Antibody Fv variants against the antidote protein HigA

The target is a bacterial HigA family addiction module antidote protein.

Target sequence: MTTEQLTSIHPGEILLEDFIKQLGVSQYRLCKDISVQPRRINQIVRGERSITAETALRLSRYFGTSDRSWLNLNSL

Starting Fv, with the heavy (H:) and light (L:) chains each numbered sequentially: VH: QVQLVQSGAEVKKPGASVKVSCKAFGYNFTSGLMHWVRQAPGQGLEWVGWIMPNRDETRYAQKFQGRVTMTRDTSISTAYMELSRLRSDDTAVYYCARTSYYSFSRFESWGQGTMVTVSS VL: DIQMTQSPSSVSASVGDRVTIACQASQYISYRLNWYQQRPGKAPQLLIYKASNLHSGVPSRFSGSGSGTDFTLTINSLQPEDFATYYCQQYSELPYTFGGGTKLEIK

Predicted starting complex, target first:
Amino acid sequence: MTTEQLTSIHPGEILLEDFIKQLGVSQYRLCKDISVQPRRINQIVRGERSITAETALRLSRYFGTSDRSWLNLNSL
Amino acid sequence: QVQLVQSGAEVKKPGASVKVSCKAFGYNFTSGLMHWVRQAPGQGLEWVGWIMPNRDETRYAQKFQGRVTMTRDTSISTAYMELSRLRSDDTAVYYCARTSYYSFSRFESWGQGTMVTVSS
Amino acid sequence: DIQMTQSPSSVSASVGDRVTIACQASQYISYRLNWYQQRPGKAPQLLIYKASNLHSGVPSRFSGSGSGTDFTLTINSLQPEDFATYYCQQYSELPYTFGGGTKLEIK
């Protein structure tokens, strides 16, 4: 682990910049596809809400990642 | 442990199509993305696009839009890239590359490459 | 599209030397940069992700730094197996783009 891995980055920034943007889809399209209210995803990406177990499961099924990957991001 | 094995070299004439395969071993094929990157002889790397195997969704670089189709067969853990209306400047080594669980942009495992030569 | 400019295009150095390779993005990309090593006749291999994090199994003589638009890859104590071409890659936006490469030659 390098010193830059210790930089505090909110899980919402990771979701937005490293996943949503990489797919080239909007937050609205993501929300529709995973059946999550747009407000919830918006609050997560703005750093106002953490990623719950339910949301982690839906994200992992959508992105093909493990739900542990999303839950681990809550650990700042 | 993770291994991506690609189909063999192809020689094609201008106007033809080529379909390159990439068989995955050692991980859950439906996790993450499979990217395709090409490299013309003596040149750098160029991203072609990706397929998301679990959702059969794709995204292509604009310059390939309309000429490239990426597909997959999850029953045999294999991704495909088909490039049509070939021209001489499509001559390149075509690589498949998979991402990790933590990023869609880290090309952590690469296939050995498939040389596609387009000549008359 | 984000243009990635690498310098130098080639560099000659001796075993044991310290080599620094630069990569500049045409717009702000924060930390969203990876480095790859490509040995002759081989596929690229990931070295560095998120500008500065070593990929598993990469020797500690490799390091990355920078953010924003200016990034560097440093190889301390150059070894014979480090003969290769090095590429930076941005992942801030699609299409992903690579630098033109830096060919490292010994001697």

All structures and changes in binding described here are computed predictions, and none has been measured.

1. L:S52T adds a methyl group to a CDR-L2 serine that has no lasting contact with the target. The variant ranks about level with the starting design, which remains the running best. Threonine does not engage the target either. Elsewhere, H:W50 loses its hydrogen bond to the backbone of target Q22, at no evident cost.

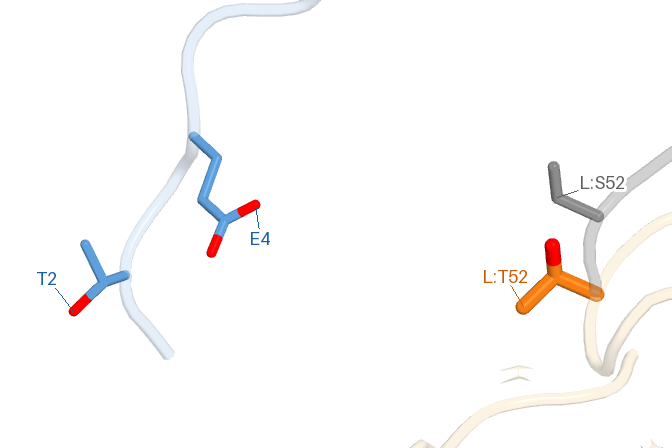
L:S52T with target T2 and E4, showing the old side chain in gray, the new one in orange and target residues in blue. In every panel, a dashed line is a polar contact in that particular model; the text goes by what most predictions agree on, which may be fewer bonds.

2. H:S103D places a carboxylate in CDR-H3, where the serine grazes target F19. Predicted affinity falls, and the edit is dropped. The variant cannot be placed reliably on the target, so its contacts are unknown. Repulsion from the nearby target D18 is one plausible cause.

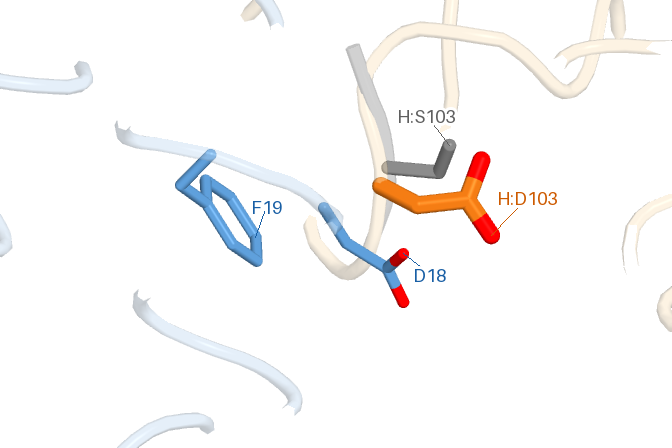
H:S103D with target D18 and F19.

3. H:T30Y puts an aromatic ring in CDR-H1, where the threonine only brushes target G64. The ranking hardly moves, and the running best stands. Tyrosine makes the same marginal contact, suggesting that this position is too peripheral for extra bulk to matter.

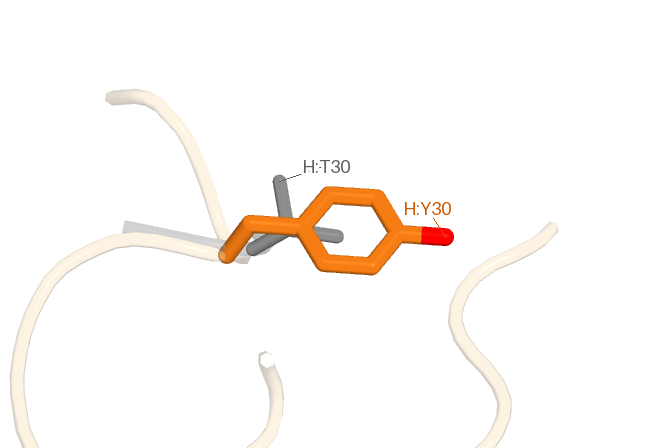
H:T30Y, with no target residue near enough to be drawn.

4. H:T30N, H:W50I and H:M52I come together. H:T30 brushes target G64. In CDR-H2, H:W50 hydrogen-bonds to the backbone of target Q22 and rests on L23, while H:M52 lies against target L23 and F63. The variant ranks worse and is set aside. No dependable binding mode emerges. Short, branched isoleucines may fail to reach the hydrophobic patch, but no single edit can be blamed.

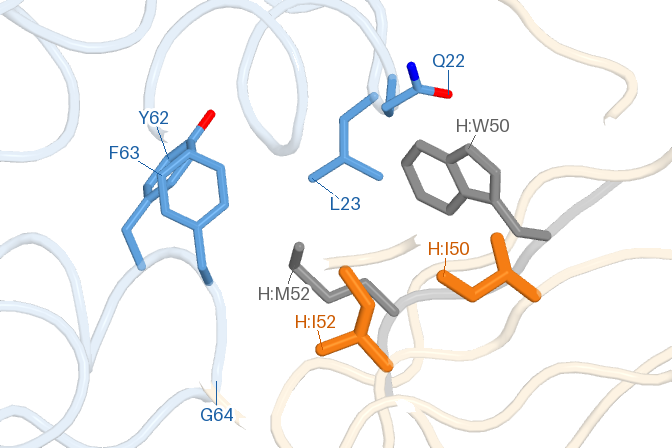
H:M52I and H:W50I with target Q22, L23, Y62, F63 and G64.

5. L:L94G removes a CDR-L3 side chain that lightly touches target Q22. Predicted affinity is essentially unchanged, and leucine stays. Glycine makes no persistent contact. The H:W50 hydrogen bond disappears, as does a close approach between two negative charges, H:E57 and target D33. These changes may be minor, or they may offset each other.

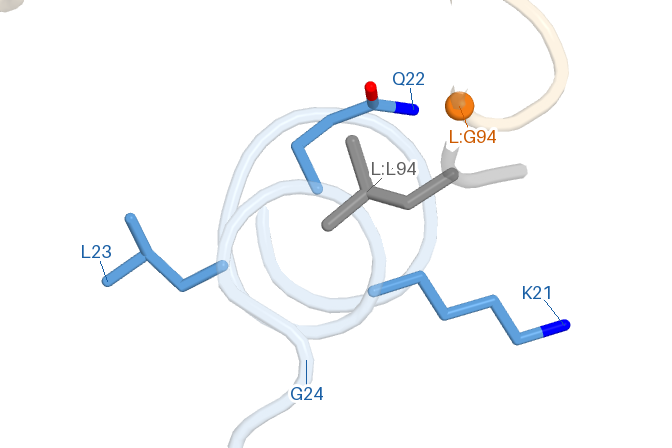
L:L94G with target K21, Q22, L23 and G24.

6. H:N54H alters a CDR-H2 asparagine that hydrogen-bonds to the backbone of target R61 and Y62. Predicted affinity rises, and the variant becomes the running best. Histidine keeps those bonds and also packs against target F63 and G64, where a helix gives way to a loop. Its polar ring probably helps by covering more surface while still bonding. H:E57 also ceases to crowd target D33, although that brings no net gain in variant 5.

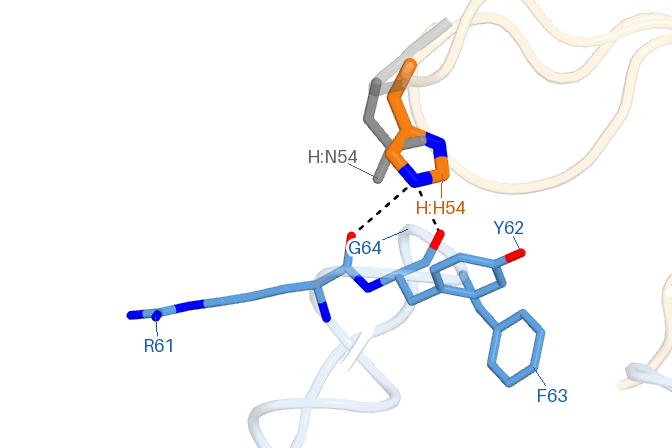
H:N54H with target R61, Y62, F63 and G64.

7. H:F104G removes a CDR-H3 ring nestled among target F19, Q22, L23 and F63, from a residue whose backbone hydrogen-bonds to that of target D18. The variant ranks worse, so phenylalanine is retained. The modelled complex is too uncertain to interpret. Glycine probably leaves the hydrophobic patch uncovered and makes the loop more flexible.

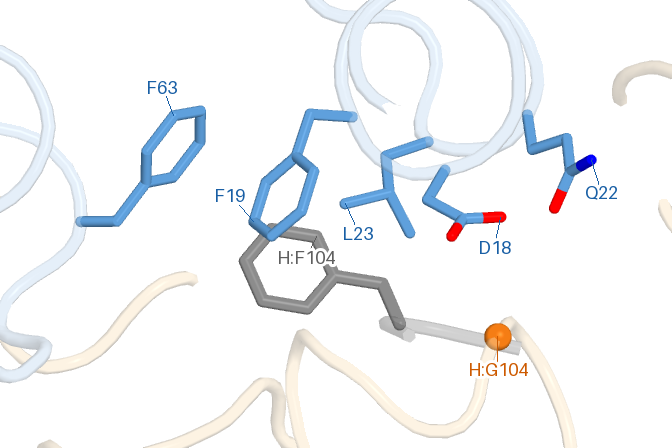
H:F104G with target D18, F19, Q22, L23 and F63.

8. H:W50M, H:H54F and L:Y96E are combined. H:W50 contacts target Q22 and L23, H:H54 engages target R61 through G64, and L:Y96 in CDR-L3 both hydrogen-bonds to and leans on target Q22. The result is a near tie, leaving the running best in place. The hydrogen bonds of all three residues vanish: H:M50 packs against target L23, H:F54 covers target R61 through G64, and L:E96 only skims target Q22. New packing of H:R59 on target L23 and L:Y31 on target E13 may help compensate.

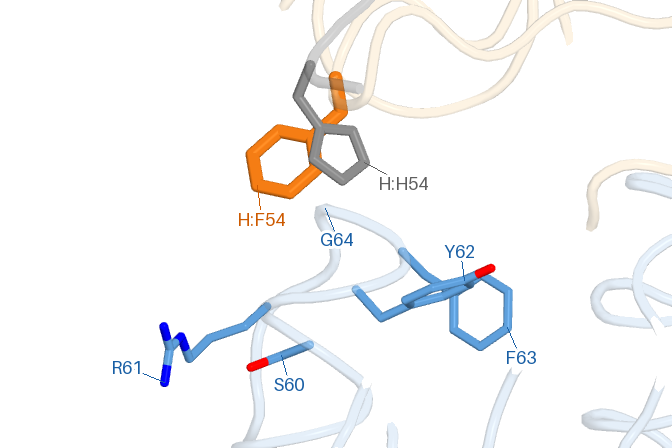
H:H54F with target S60, R61, Y62, F63 and G64.

9. L:R32N replaces a CDR-L1 arginine that lies against target E17 and forms a salt bridge with it, but also sits near the positive target K21. Predicted affinity holds about steady, and the edit is not kept. Asparagine hydrogen-bonds to target E17. That bond, together with relief from repulsion, may balance the lost salt bridge.

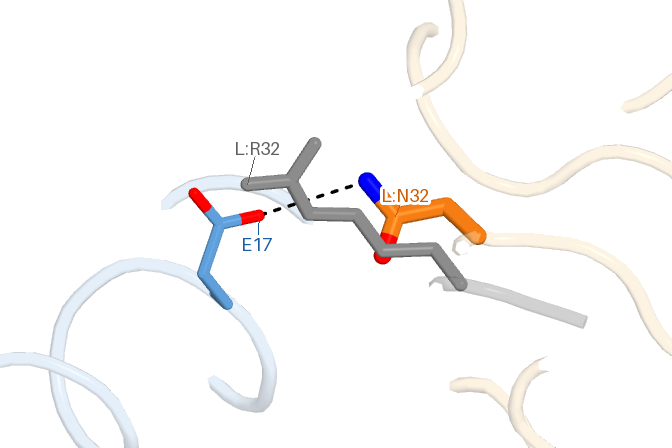
L:R32N with target E17.

10. L:Y31T shrinks a CDR-L1 residue that has no stable target contact in the running best. The variant ranks about the same, and tyrosine stays. Threonine is equally disengaged, which probably explains why the exchange matters so little.

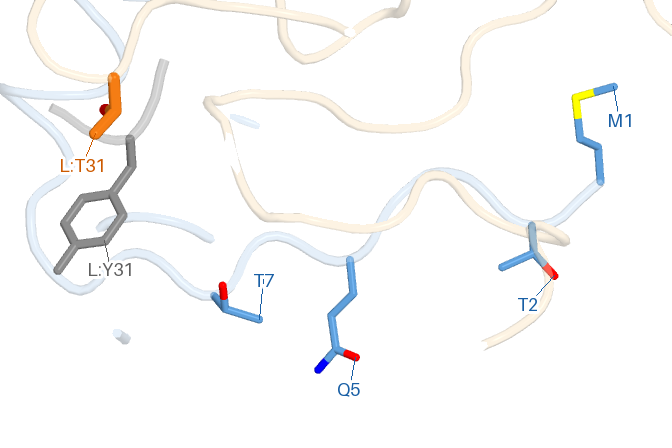
L:Y31T with target M1, T2, Q5 and T7.

11. L:Y96F deletes the hydroxyl from the tyrosine that hydrogen-bonds to and packs against target Q22. Predicted affinity falls, and the edit is discarded. No trustworthy pose is available, but a purely nonpolar ring would leave the target's amide without a partner here. The glutamate tolerated in variant 8 also lacks this bond, though it is polar and comes with other edits.

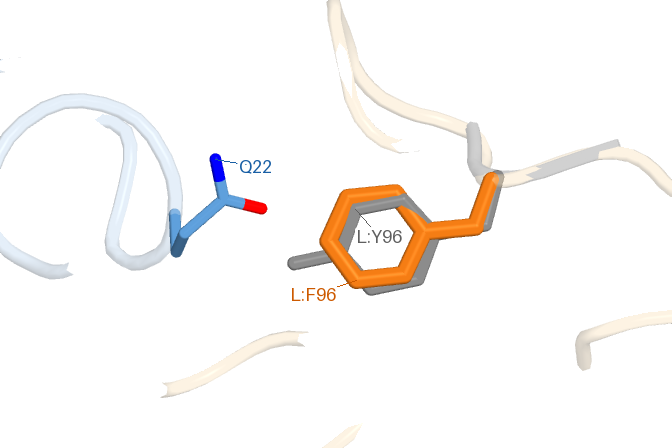
L:Y96F with target Q22, the variant overlaid on the earlier design's pose.

12. H:Y102E, H:F104G and L:R32H change CDR-H3 and CDR-L1. H:Y102 grazes target I14, D18 and F19, H:F104 sits among target F19, Q22, L23 and F63, and L:R32 pairs with target E17. This combination ranks worse and is not carried forward. Its placement on the target is unresolved. H:F104G is unfavorable alone in variant 7 and could account for the result, so little can be inferred about the other edits.

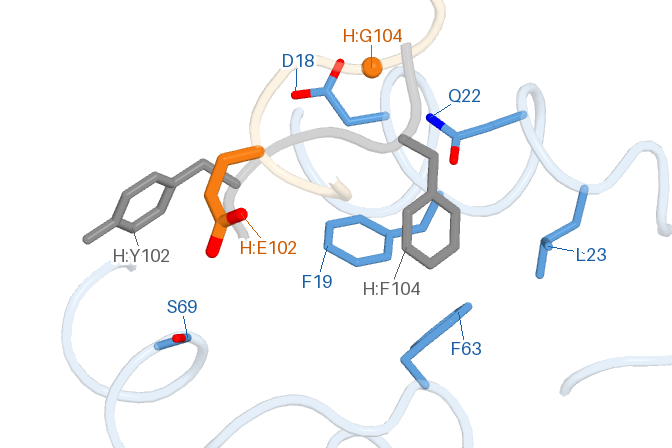
H:F104G and H:Y102E with target D18, F19, Q22, L23, F63 and S69.

13. H:S105R, L:Y91Q and L:Y96L all alter neighbors of target Q22. H:S105 packs against it, L:Y91 hydrogen-bonds to it through the binder's backbone, and L:Y96 supplies both packing and a hydrogen bond. Predicted affinity falls sharply, and none of the edits is kept. The new contacts cannot be assigned with confidence. Arginine may crowd the site while leucine removes a polar partner, but their effects are not separated.

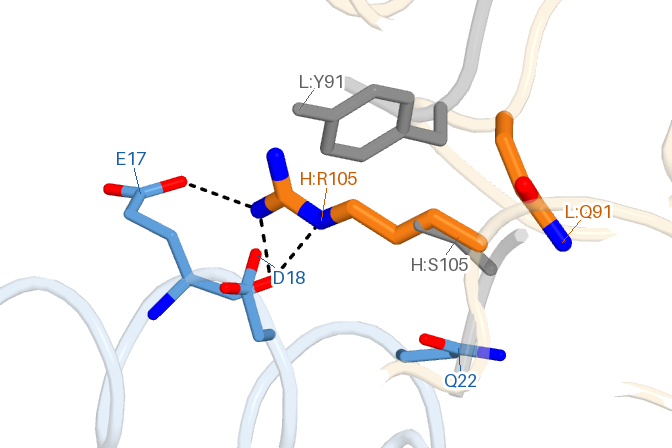
H:S105R and L:Y91Q with target E17, D18 and Q22.

14. L:Y96Q substitutes a flexible amide for the tyrosine that bonds to and leans on target Q22. The variant ranks better and takes over as the running best, with H:N54H still in place. Glutamine hydrogen-bonds to target Q22 without the ring's packing. Set beside the phenylalanine, leucine and glutamate variants, this suggests that a well-placed polar group matters more here than hydrophobic bulk.

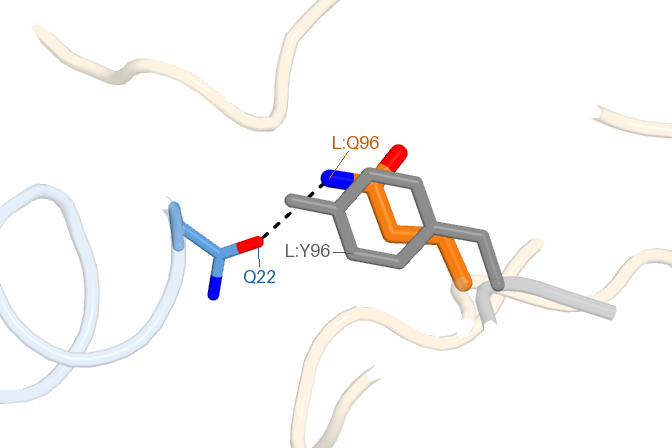
L:Y96Q with target Q22.

15. H:Y101E, L:R32H and L:Y91S are made together. In the running best, H:Y101 of CDR-H3 brushes target F19, T65 and S69, L:R32 forms salt bridges with target E13 and E17, and L:Y91 bonds to and packs against target Q22. Predicted affinity rises, and all three edits join the running best. H:E101 rests on target T65 and hydrogen-bonds to the backbone of target S66. L:H32 packs against and hydrogen-bonds to target E17, while L:S91 keeps its backbone bond to target Q22. The added hold on the target's loop is a plausible contributor, but no variant isolates it.

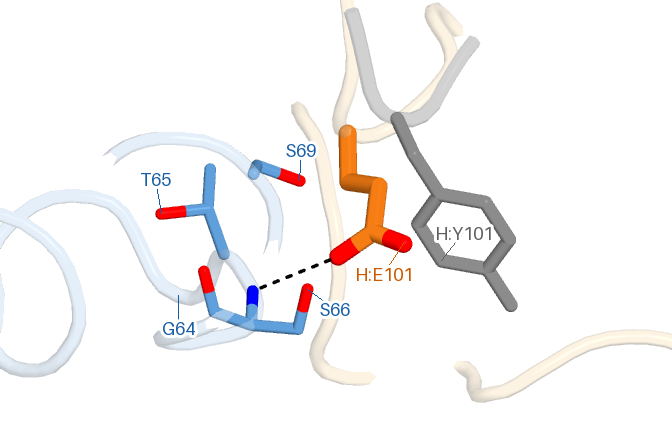
H:Y101E with target G64, T65, S66 and S69.

16. H:R55W exchanges a CDR-H2 arginine that lies against target Y62. The variant ranks worse, so arginine stays. Tryptophan keeps that packing and adds a hydrogen bond to the backbone of target Y62. However, the neighboring H:H54 loses its bonds to target Y62 and G64 and its contact with target F63. The bulky indole apparently gains its bond at the histidine's expense.

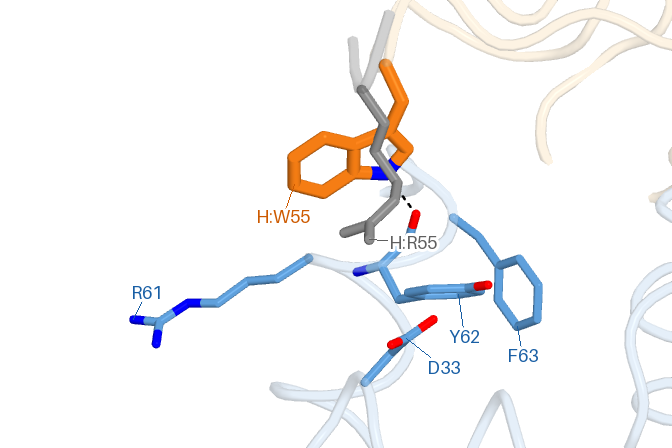
H:R55W with target D33, R61, Y62 and F63.

17. H:H54N, H:R55Y and H:E101H span two heavy-chain loops. H:H54 bonds to the backbone of target R61, Y62 and G64, H:R55 touches target Y62, and H:E101 engages target T65 and S66. The variant ranks far worse and is dropped. H:N54 has no lasting contact, H:Y55 still meets target Y62, and H:H101 bonds to the backbone of target G64. H:M52 loses contact with target F63, while H:S103 and L:H32 lose their bonds to target D18 and E17, respectively. The interface seems to loosen broadly, with no one edit shown to be responsible.

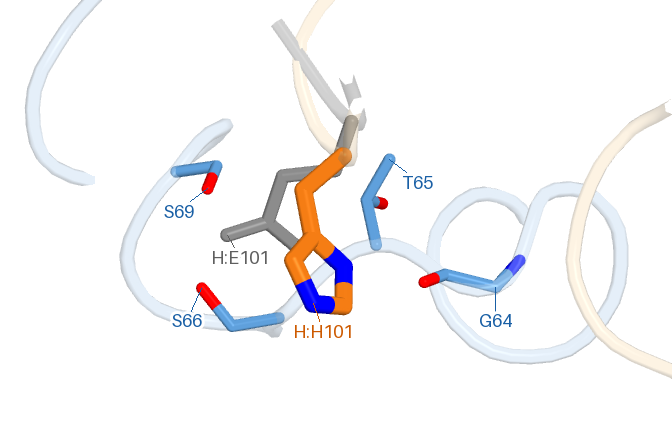
H:E101H with target G64, T65, S66 and S69.

The best design overall is variant 15, which carries H:N54H, H:Y101E, L:R32H, L:Y91S and L:Y96Q. It ranks far better than the start, and its interface is predicted with moderate confidence.

Its sequence: VH: QVQLVQSGAEVKKPGASVKVSCKAFGYNFTSGLMHWVRQAPGQGLEWVGWIMPHRDETRYAQKFQGRVTMTRDTSISTAYMELSRLRSDDTAVYYCARTSEYSFSRFESWGQGTMVTVSS VL: DIQMTQSPSSVSASVGDRVTIACQASQYISYHLNWYQQRPGKAPQLLIYKASNLHSGVPSRFSGSGSGTDFTLTINSLQPEDFATYYCQQSSELPQTFGGGTKLEIK

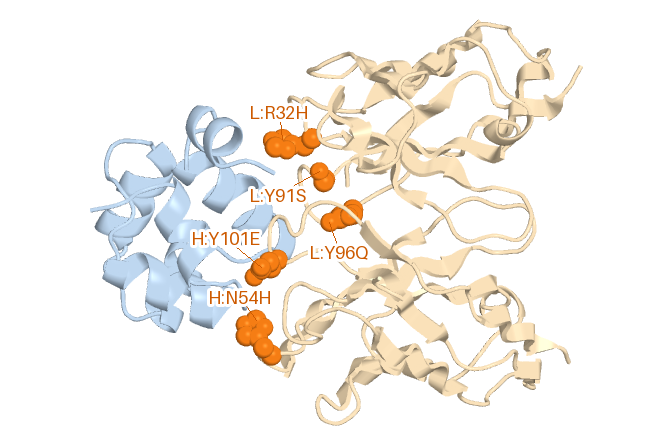
The whole final complex, with the target in pale blue, the binder in pale orange and side chains that differ from the start as orange spheres.

The predictions favor a binder that covers the target's hydrophobic patch at F19, L23 and F63, using an aromatic ring at H:104 supported by H:L33, H:W50 and H:M52. At H:54 they favor a ring lying along target R61 through G64, such as histidine, which also bonds to the backbone there. Target Q22 is best served by a neutral hydrogen-bonding partner at L:96, with glutamine ranking highest, alongside the small H:S105 and the backbone of L:91.

Around this core, the favored design has glutamate at H:101 facing target T65 and S66, histidine at L:32 facing target E17, and serine at L:91, although these three are supported only as a group. Target D18 takes a hydrogen bond from H:S103 and a salt bridge from L:K50. The predictions argue against glycine at H:104, aspartate at H:103, nonpolar side chains at L:96, tryptophan at H:55 and, less certainly, paired isoleucines at H:50 and H:52.